Scientist: The binder covers a stretch of strands and loops on YqfC, a sporulation protein from a Clostridiales bacterium. The target is MNKKNDLKKDISDAFEIPKEIVLDMPFISLRGNNEAVVENYKGIIEYSSEKIRINTTIGILKFTGSKLAIKCIDLNNIIIIGCISQMEFL

The starting design, a helical minibinder of 89 residues, is DEELKKKVFAKFLTILQSFIQSDDPDLSFASGQLLVFFQRALNNNSELDEKKFREIISGLDEEFKEQLKEAYEEFKEIYDAFMKEVKNN

This is the structural model for those sequences.
């Protein structure tokens, strides 16, 4: 048993650092079915009124719906509005 | 250089943000499509595809086409500087 690896893991768990911060994972918030905020996106793969596909560290995030649009965007966050009927990871 | 690409993309966002947030849904939507177009060119270090730009704005009123053509020229200036930096590194 490699004690050095076990000690390193124990120290990490003791600090209780959220894995999303360490792995730069996307964080997704929904307000009803008409607004989604995606934090830590990597890029936009597809943009149409019926489908928006967003690249993330854990896969492609796809929104399906109607009247979909980007309302606000910066380097780390994108806000999607419209009528969202489906959200899935591909 | 990923840090340089982030800075260039931030400048693209600055140019397009007011168009994306326009009250006119056609201008707003076309501007989002342009953002994806610029992002793709930047990520691939590829030349700007003038034909694709024209396709994206083709359905807009002439006033909006002229506004986005001006934004495209600002983008080209930034992109040319970026490509020069990439060649020097």

How should I read the results?

Colleague: Every structure and verdict here comes from computation, with no affinity measured. Each trial alters the incumbent, the best design so far, and is compared with it.

Scientist: The first trial swaps leucine 13 to histidine, in the binder's first helix. Leu13 rests against target Ile73, Asp74 and Leu75. Does the swap make binding less effective?

Colleague: Yes, far less, by prediction. No reliable bound arrangement emerges, probably because a polar ring suits the greasy Ile73 and Leu75 poorly. The starting design stays.

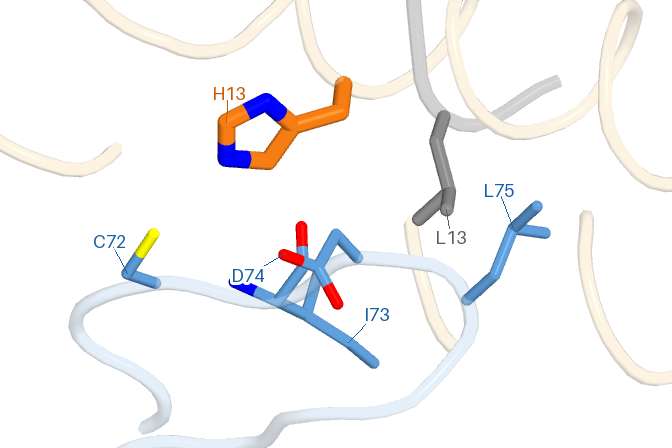
Leucine 13 to histidine near target Ile73, Asp74 and Leu75, with the old side chain gray, the new one orange and the target blue. In every panel, a dashed line is a polar contact in that particular model; the discussion ignores those that don't recur across predictions.

Scientist: Take alanine 10 to isoleucine, glutamine 33 to arginine and valine 36 to phenylalanine. Ala10 touches target Leu75, while on the second helix Gln33 grazes Tyr47 and Val36 meets Ile44. Stronger, weaker or unchanged?

Colleague: Predicted much weaker, with no trustworthy placement on the target. Larger side chains may crowd the interface, but no single swap can be blamed.

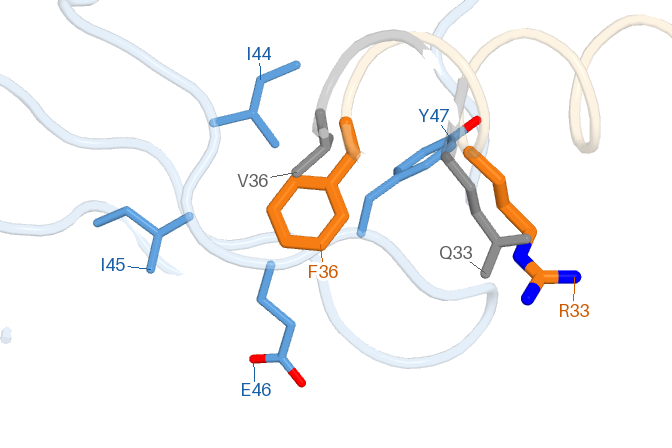
Valine 36 to phenylalanine and glutamine 33 to arginine, with target Ile44 through Tyr47.

Scientist: Now lysine 6 to methionine, alanine 10 to isoleucine and glutamine 17 to leucine. Lys6 brushes target Leu75, Ala10 sits against it, and Gln17 hydrogen-bonds to the Ile73 backbone. Is affinity better than the incumbent's?

Colleague: No, predicted affinity is far poorer, and the model cannot place the binder with confidence. Leucine cannot make Gln17's bond, and Ile10 is shared with the previous trial, so both are suspects.

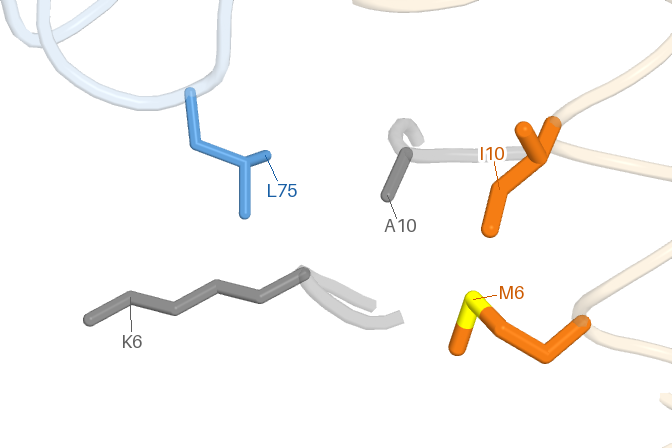
Lysine 6 to methionine and alanine 10 to isoleucine beside target Leu75, with the variant laid onto the earlier design's pose.

Scientist: What about lysine 6 to arginine alone, at that glancing contact with target Leu75? Does binding suffer?

Colleague: No, it is predicted to be about equally effective. Arg6 keeps the positive charge and only skims target Leu75 and Asn76, apparently adding little. The starting design remains the incumbent.

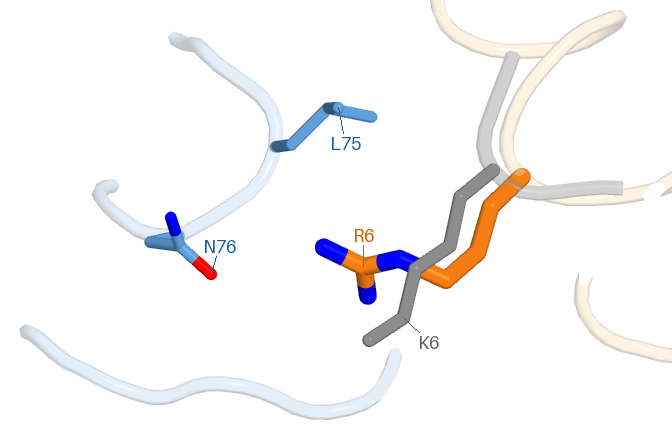
Lysine 6 to arginine near target Leu75 and Asn76.

Scientist: Phenylalanine 9 to tyrosine changes a first-helix residue lying against target Leu75. Stronger binder, weaker binder or no change?

Colleague: A stronger binder, as modelled, and the new incumbent. Tyr9 keeps Leu75 and also packs against and hydrogen-bonds to target Tyr41, so the added hydroxyl plausibly supplies a new anchor. Binder Ile20 and Gln21 gain contacts around target Cys72 and Ile73, although Leu35 loses Ile73, and Gln39 loses its hold on Gly43 and Ile44.

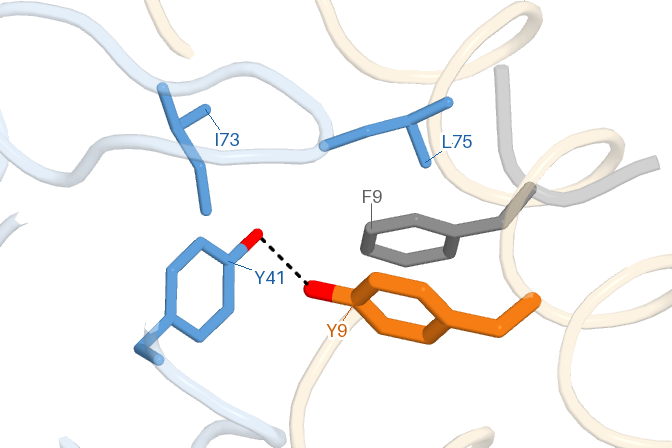
Phenylalanine 9 to tyrosine among target Tyr41, Ile73 and Leu75.

Scientist: Valine 36 to proline replaces a residue now nestled against target Ile44, Ile45 and Glu46. Does affinity improve?

Colleague: No, computed affinity is poorer, so Val36 stays. Proline keeps those neighbours and adds target Tyr47, but binder Ile20 loses Ile70, and Gln21 loses Cys72 and Ile73. Lacking a backbone NH, proline may distort the second helix and shift the fit.

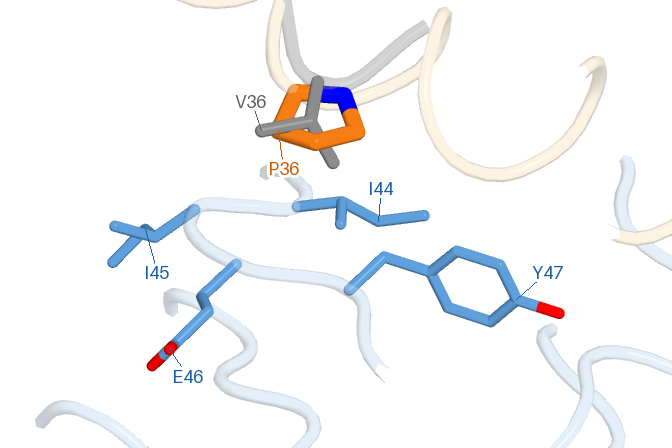
Valine 36 to proline against target Ile44 through Tyr47.

Scientist: Consider glutamine 21 to glutamate, serine 28 to leucine and arginine 40 to leucine. Gln21 touches target Cys72 and bonds to the Ile73 backbone, Ser28 grazes Ile70, and Arg40 bonds to the Ile45 backbone. Is this binder less effective?

Colleague: Yes, far less in the prediction. Leu28 meets target Ala69, but Glu21 only brushes Lys71 and Leu40 has no lasting contact. Binder Gln39 recovers its bond while Gln17 loses its own. Removing hydrogen-bond donors may be the cost, though the swaps cannot be separated.

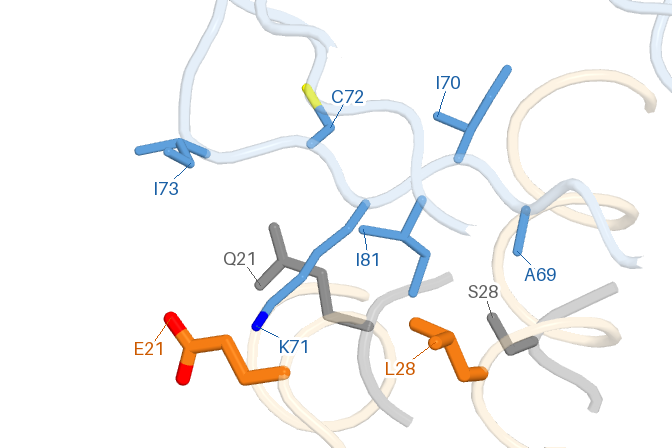
Serine 28 to leucine and glutamine 21 to glutamate, with target Ala69 through Ile73 and Ile81.

Scientist: Lysine 6 to arginine comes up again, now with Tyr9 present. Here Lys6 has no settled contact with the target. Stronger, weaker or unchanged?

Colleague: Predicted much stronger, and it becomes the incumbent. Arg6 hydrogen-bonds to the backbones of target Lys42 and Leu75, its broad guanidinium group bridging two segments. The same swap made little difference earlier, so Tyr9 probably sets up the geometry it needs.

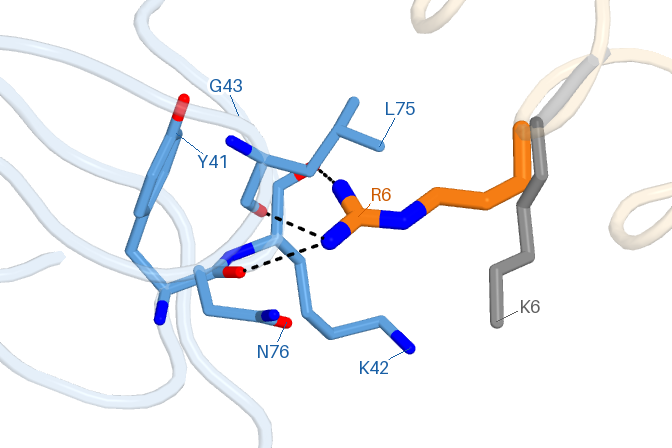
Lysine 6 to arginine with target Tyr41, Lys42, Gly43, Leu75 and Asn76.

Scientist: Isoleucine 20 to leucine alters a first-helix residue lying against target Ile70 and Ile73. Does it beat the incumbent's affinity?

Colleague: No, expected affinity is far poorer. Leu20 moves to target Tyr47, touching it and making a hydrogen bond through its own backbone. Binder Gln39 regains its bond, but Gln21 loses Cys72 and Ile73, and Arg6 loses its Leu75 bond. The two side chains are equal in size, so branching seems to matter.

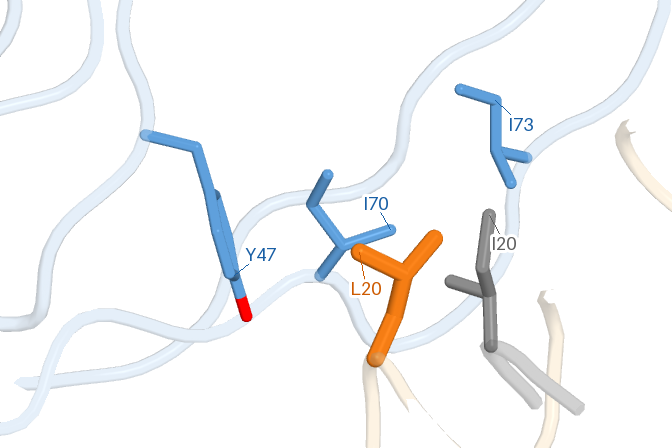
Isoleucine 20 to leucine near target Tyr47, Ile70 and Ile73.

Scientist: Next come valine 8 to threonine, glutamine 39 to asparagine and arginine 40 to asparagine. Val8 has no regular target partner, Gln39 skims target Lys42 through Ile45, and Arg40 bonds to the Ile45 backbone. Is binding impaired?

Colleague: No, it is predicted to be more effective, and all three swaps carry forward. Asn39 bonds to the target's Ile44 backbone, Asn40 just grazes Ile45, and Thr8 stays off the interface. Binder Tyr9 also gains target Gly43. The shorter amide at 39 may fit the strand better, but its share of the gain is unknown.

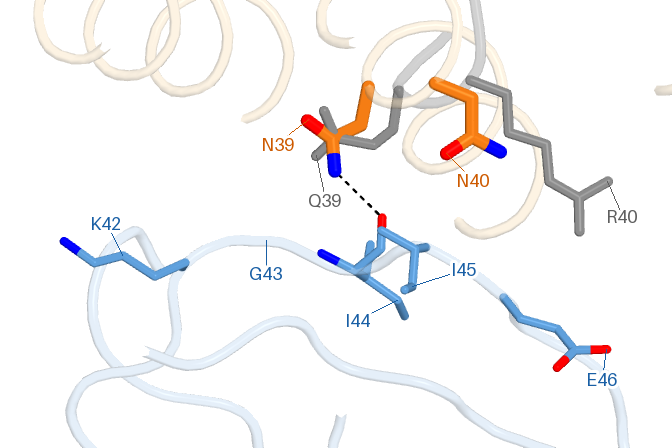
Glutamine 39 to asparagine and arginine 40 to asparagine along target Lys42 through Glu46.

Scientist: Phenylalanine 29 to histidine changes a second-helix ring lying on target Tyr47, Ser49 and Ala69. Is that stronger, weaker or the same?

Colleague: Much weaker, as computed, and it is dropped. His29 contacts only target Ser48, and the distant binder Arg6 loses its Lys42 bond. A smaller, more polar ring probably covers this patch less well.

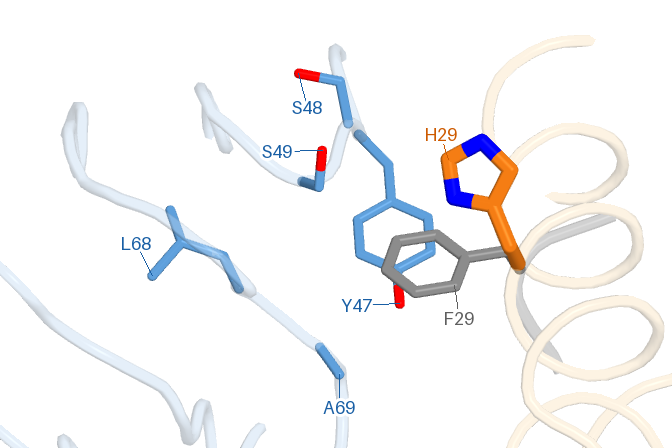
Phenylalanine 29 to histidine beside target Tyr47, Ser48, Ser49, Leu68 and Ala69.

Scientist: Glutamine 17 to valine replaces a residue bonded to the target's Ile73 backbone. Does affinity rise?

Colleague: No, modelled affinity falls steeply. Val17 is short and nonpolar and scarcely reaches Ile73. Binder Val36 gains target Tyr47 and Asn40 bonds to the Ile45 backbone, but these apparently cannot replace the lost bond.

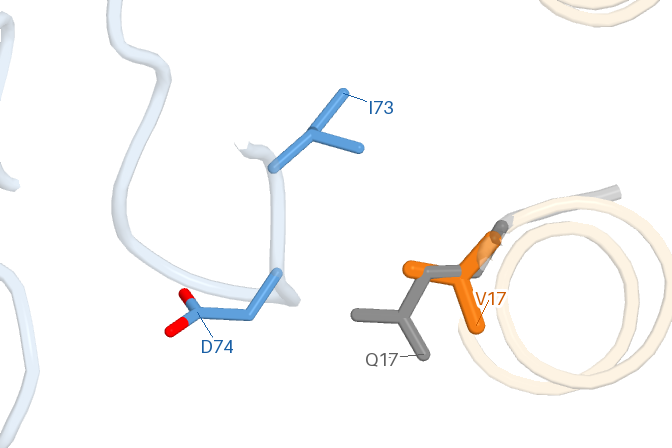
Glutamine 17 to valine near target Ile73 and Asp74.

Scientist: Does phenylalanine 29 to asparagine, at the contact with target Tyr47, Ser49 and Ala69, make the binder less effective?

Colleague: Yes, the predicted loss is large. Asn29 hydrogen-bonds to Tyr47 but gives up the packing, and binder Arg6 loses both backbone bonds. As with histidine, a polar group seems a poor substitute for a broad hydrophobic face.

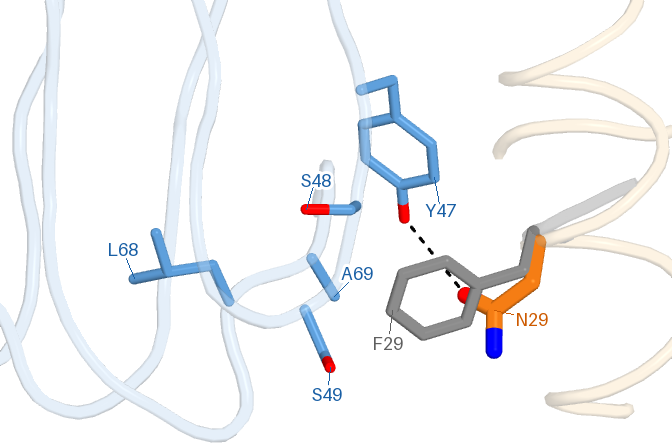
Phenylalanine 29 to asparagine with target Tyr47, Ser49 and Ala69.

Scientist: Combine glutamine 17 to valine, phenylalanine 29 to histidine and valine 36 to alanine. Gln17 bonds to target Ile73, Phe29 covers Tyr47, Ser49 and Ala69, and Val36 meets Ile44 through Glu46. Stronger, weaker or no different?

Colleague: Far weaker in the model. Val17 hardly contacts Ile73, His29 touches Tyr47 and bonds to the Leu68 backbone, and Ala36 loses Glu46. The first two swaps each carried a large predicted cost alone, so alanine's effect is unclear.

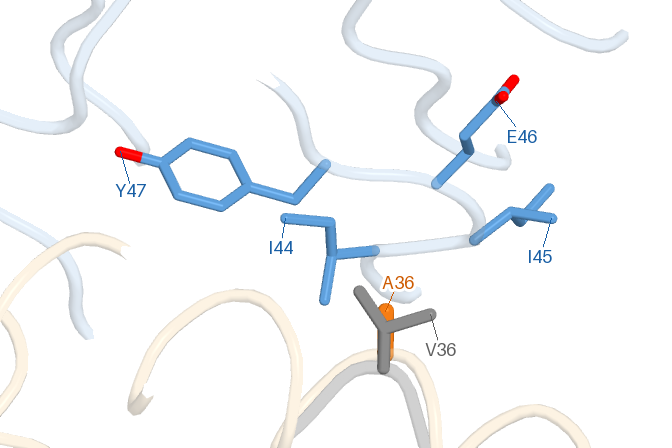
Valine 36 to alanine against target Ile44 through Tyr47.

Scientist: Now phenylalanine 29 to histidine comes with glycine 32 to valine and lysine 51 to glutamate. Phe29 has those same partners, Gly32 grazes target Tyr47, and the binder's Lys51, on the third helix, has no steady partner. Better affinity?

Colleague: No, predicted affinity is poorer, though less drastically than with histidine alone. His29 touches and bonds to Tyr47, Val32 contacts Tyr47 and target Ile70, and Glu51 stays clear. Binder Arg6, Ile20 and Gln21 each lose a contact. Valine may restore some hydrophobic cover, but it is never tried alone. The incumbent stays.

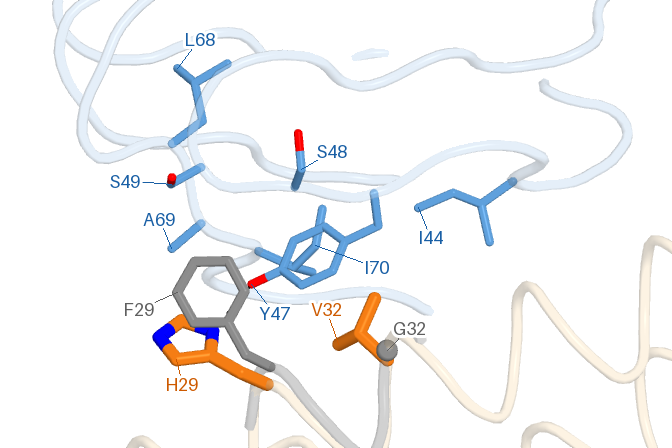
Phenylalanine 29 to histidine and glycine 32 to valine near target Tyr47, Ala69 and Ile70.

Scientist: Lysine 84 to alanine is on the binder's fourth helix, with no sustained target contact. Does it weaken binding?

Colleague: No, predicted binding is about the same, presumably because Ala84 is also away from the interface. The incumbent keeps its lysine.

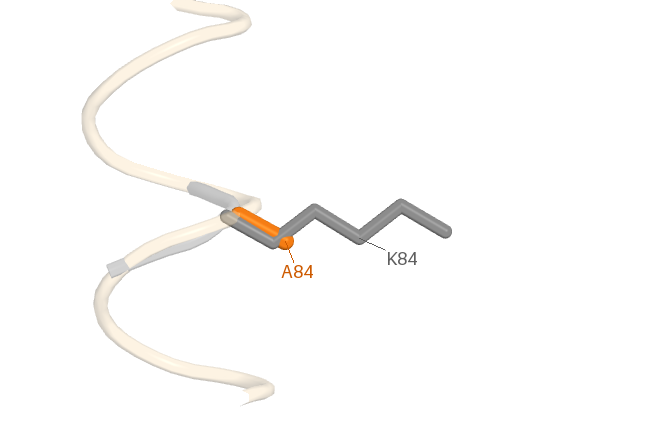
Lysine 84 to alanine, with no target residue close enough to draw.

Scientist: Leucine 13 to alanine shortens the side chain against target Ile73, Asp74 and Leu75. Stronger, weaker or unchanged?

Colleague: Predicted far weaker. Ala13 keeps only Ile73, and binder Arg6 loses both backbone bonds and its packing with Leu75. Together with the histidine result, this suggests the site needs both bulk and hydrophobicity.

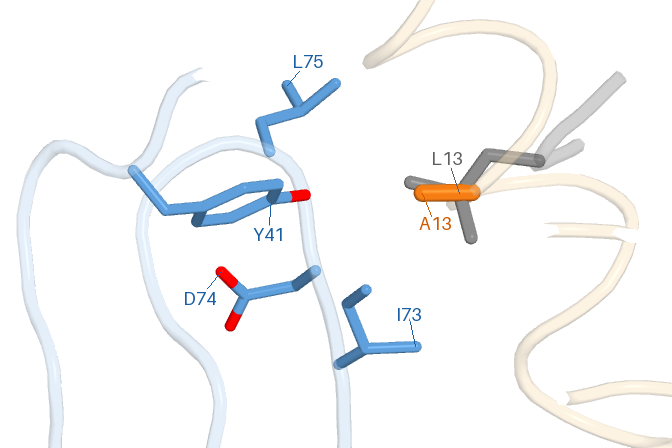
Leucine 13 to alanine with target Tyr41, Ile73, Asp74 and Leu75.

Scientist: Which design is best overall?

Colleague: The one combining lysine 6 to arginine, valine 8 to threonine, phenylalanine 9 to tyrosine, glutamine 39 to asparagine and arginine 40 to asparagine. It has a confidently modelled interface and is predicted to bind far better than the start. Its sequence is DEELKRKTYAKFLTILQSFIQSDDPDLSFASGQLLVFFNNALNNNSELDEKKFREIISGLDEEFKEQLKEAYEEFKEIYDAFMKEVKNN

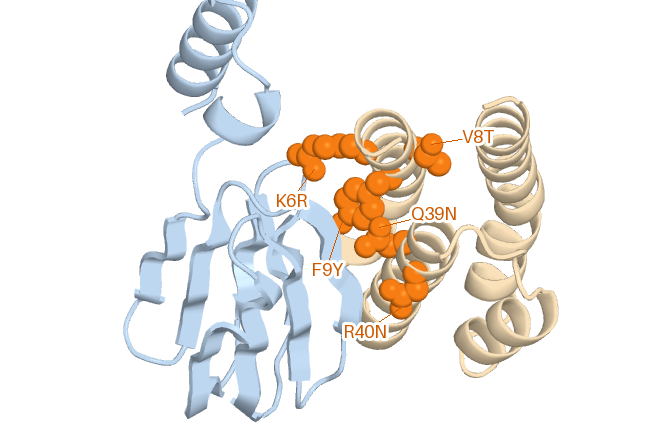
The whole final complex, with the target pale blue, the binder pale orange and the side chains changed from the start as orange spheres.

Scientist: So what does this target want from a binder?

Colleague: The predictions favor well-fitted hydrophobic side chains: binder Leu13 on target Ile73 and Leu75, Ile20 on Ile70 and Ile73, Phe29 on Tyr47 and Ala69, and Val36 along Ile44 through Glu46. Around these they favor hydrogen bonds, mostly to the target's backbone: Gln17 and Gln21 to Ile73, Asn39 to Ile44, and Arg6 to Lys42 and Leu75, supported by Tyr9 against target Tyr41.

They disfavor shrinking binder position 13, polar residues at 13 or 29, leucine at 20, proline at 36 and losing the amide at 17. Enlarging Ala10 is also suspect, though it is tried only alongside other swaps.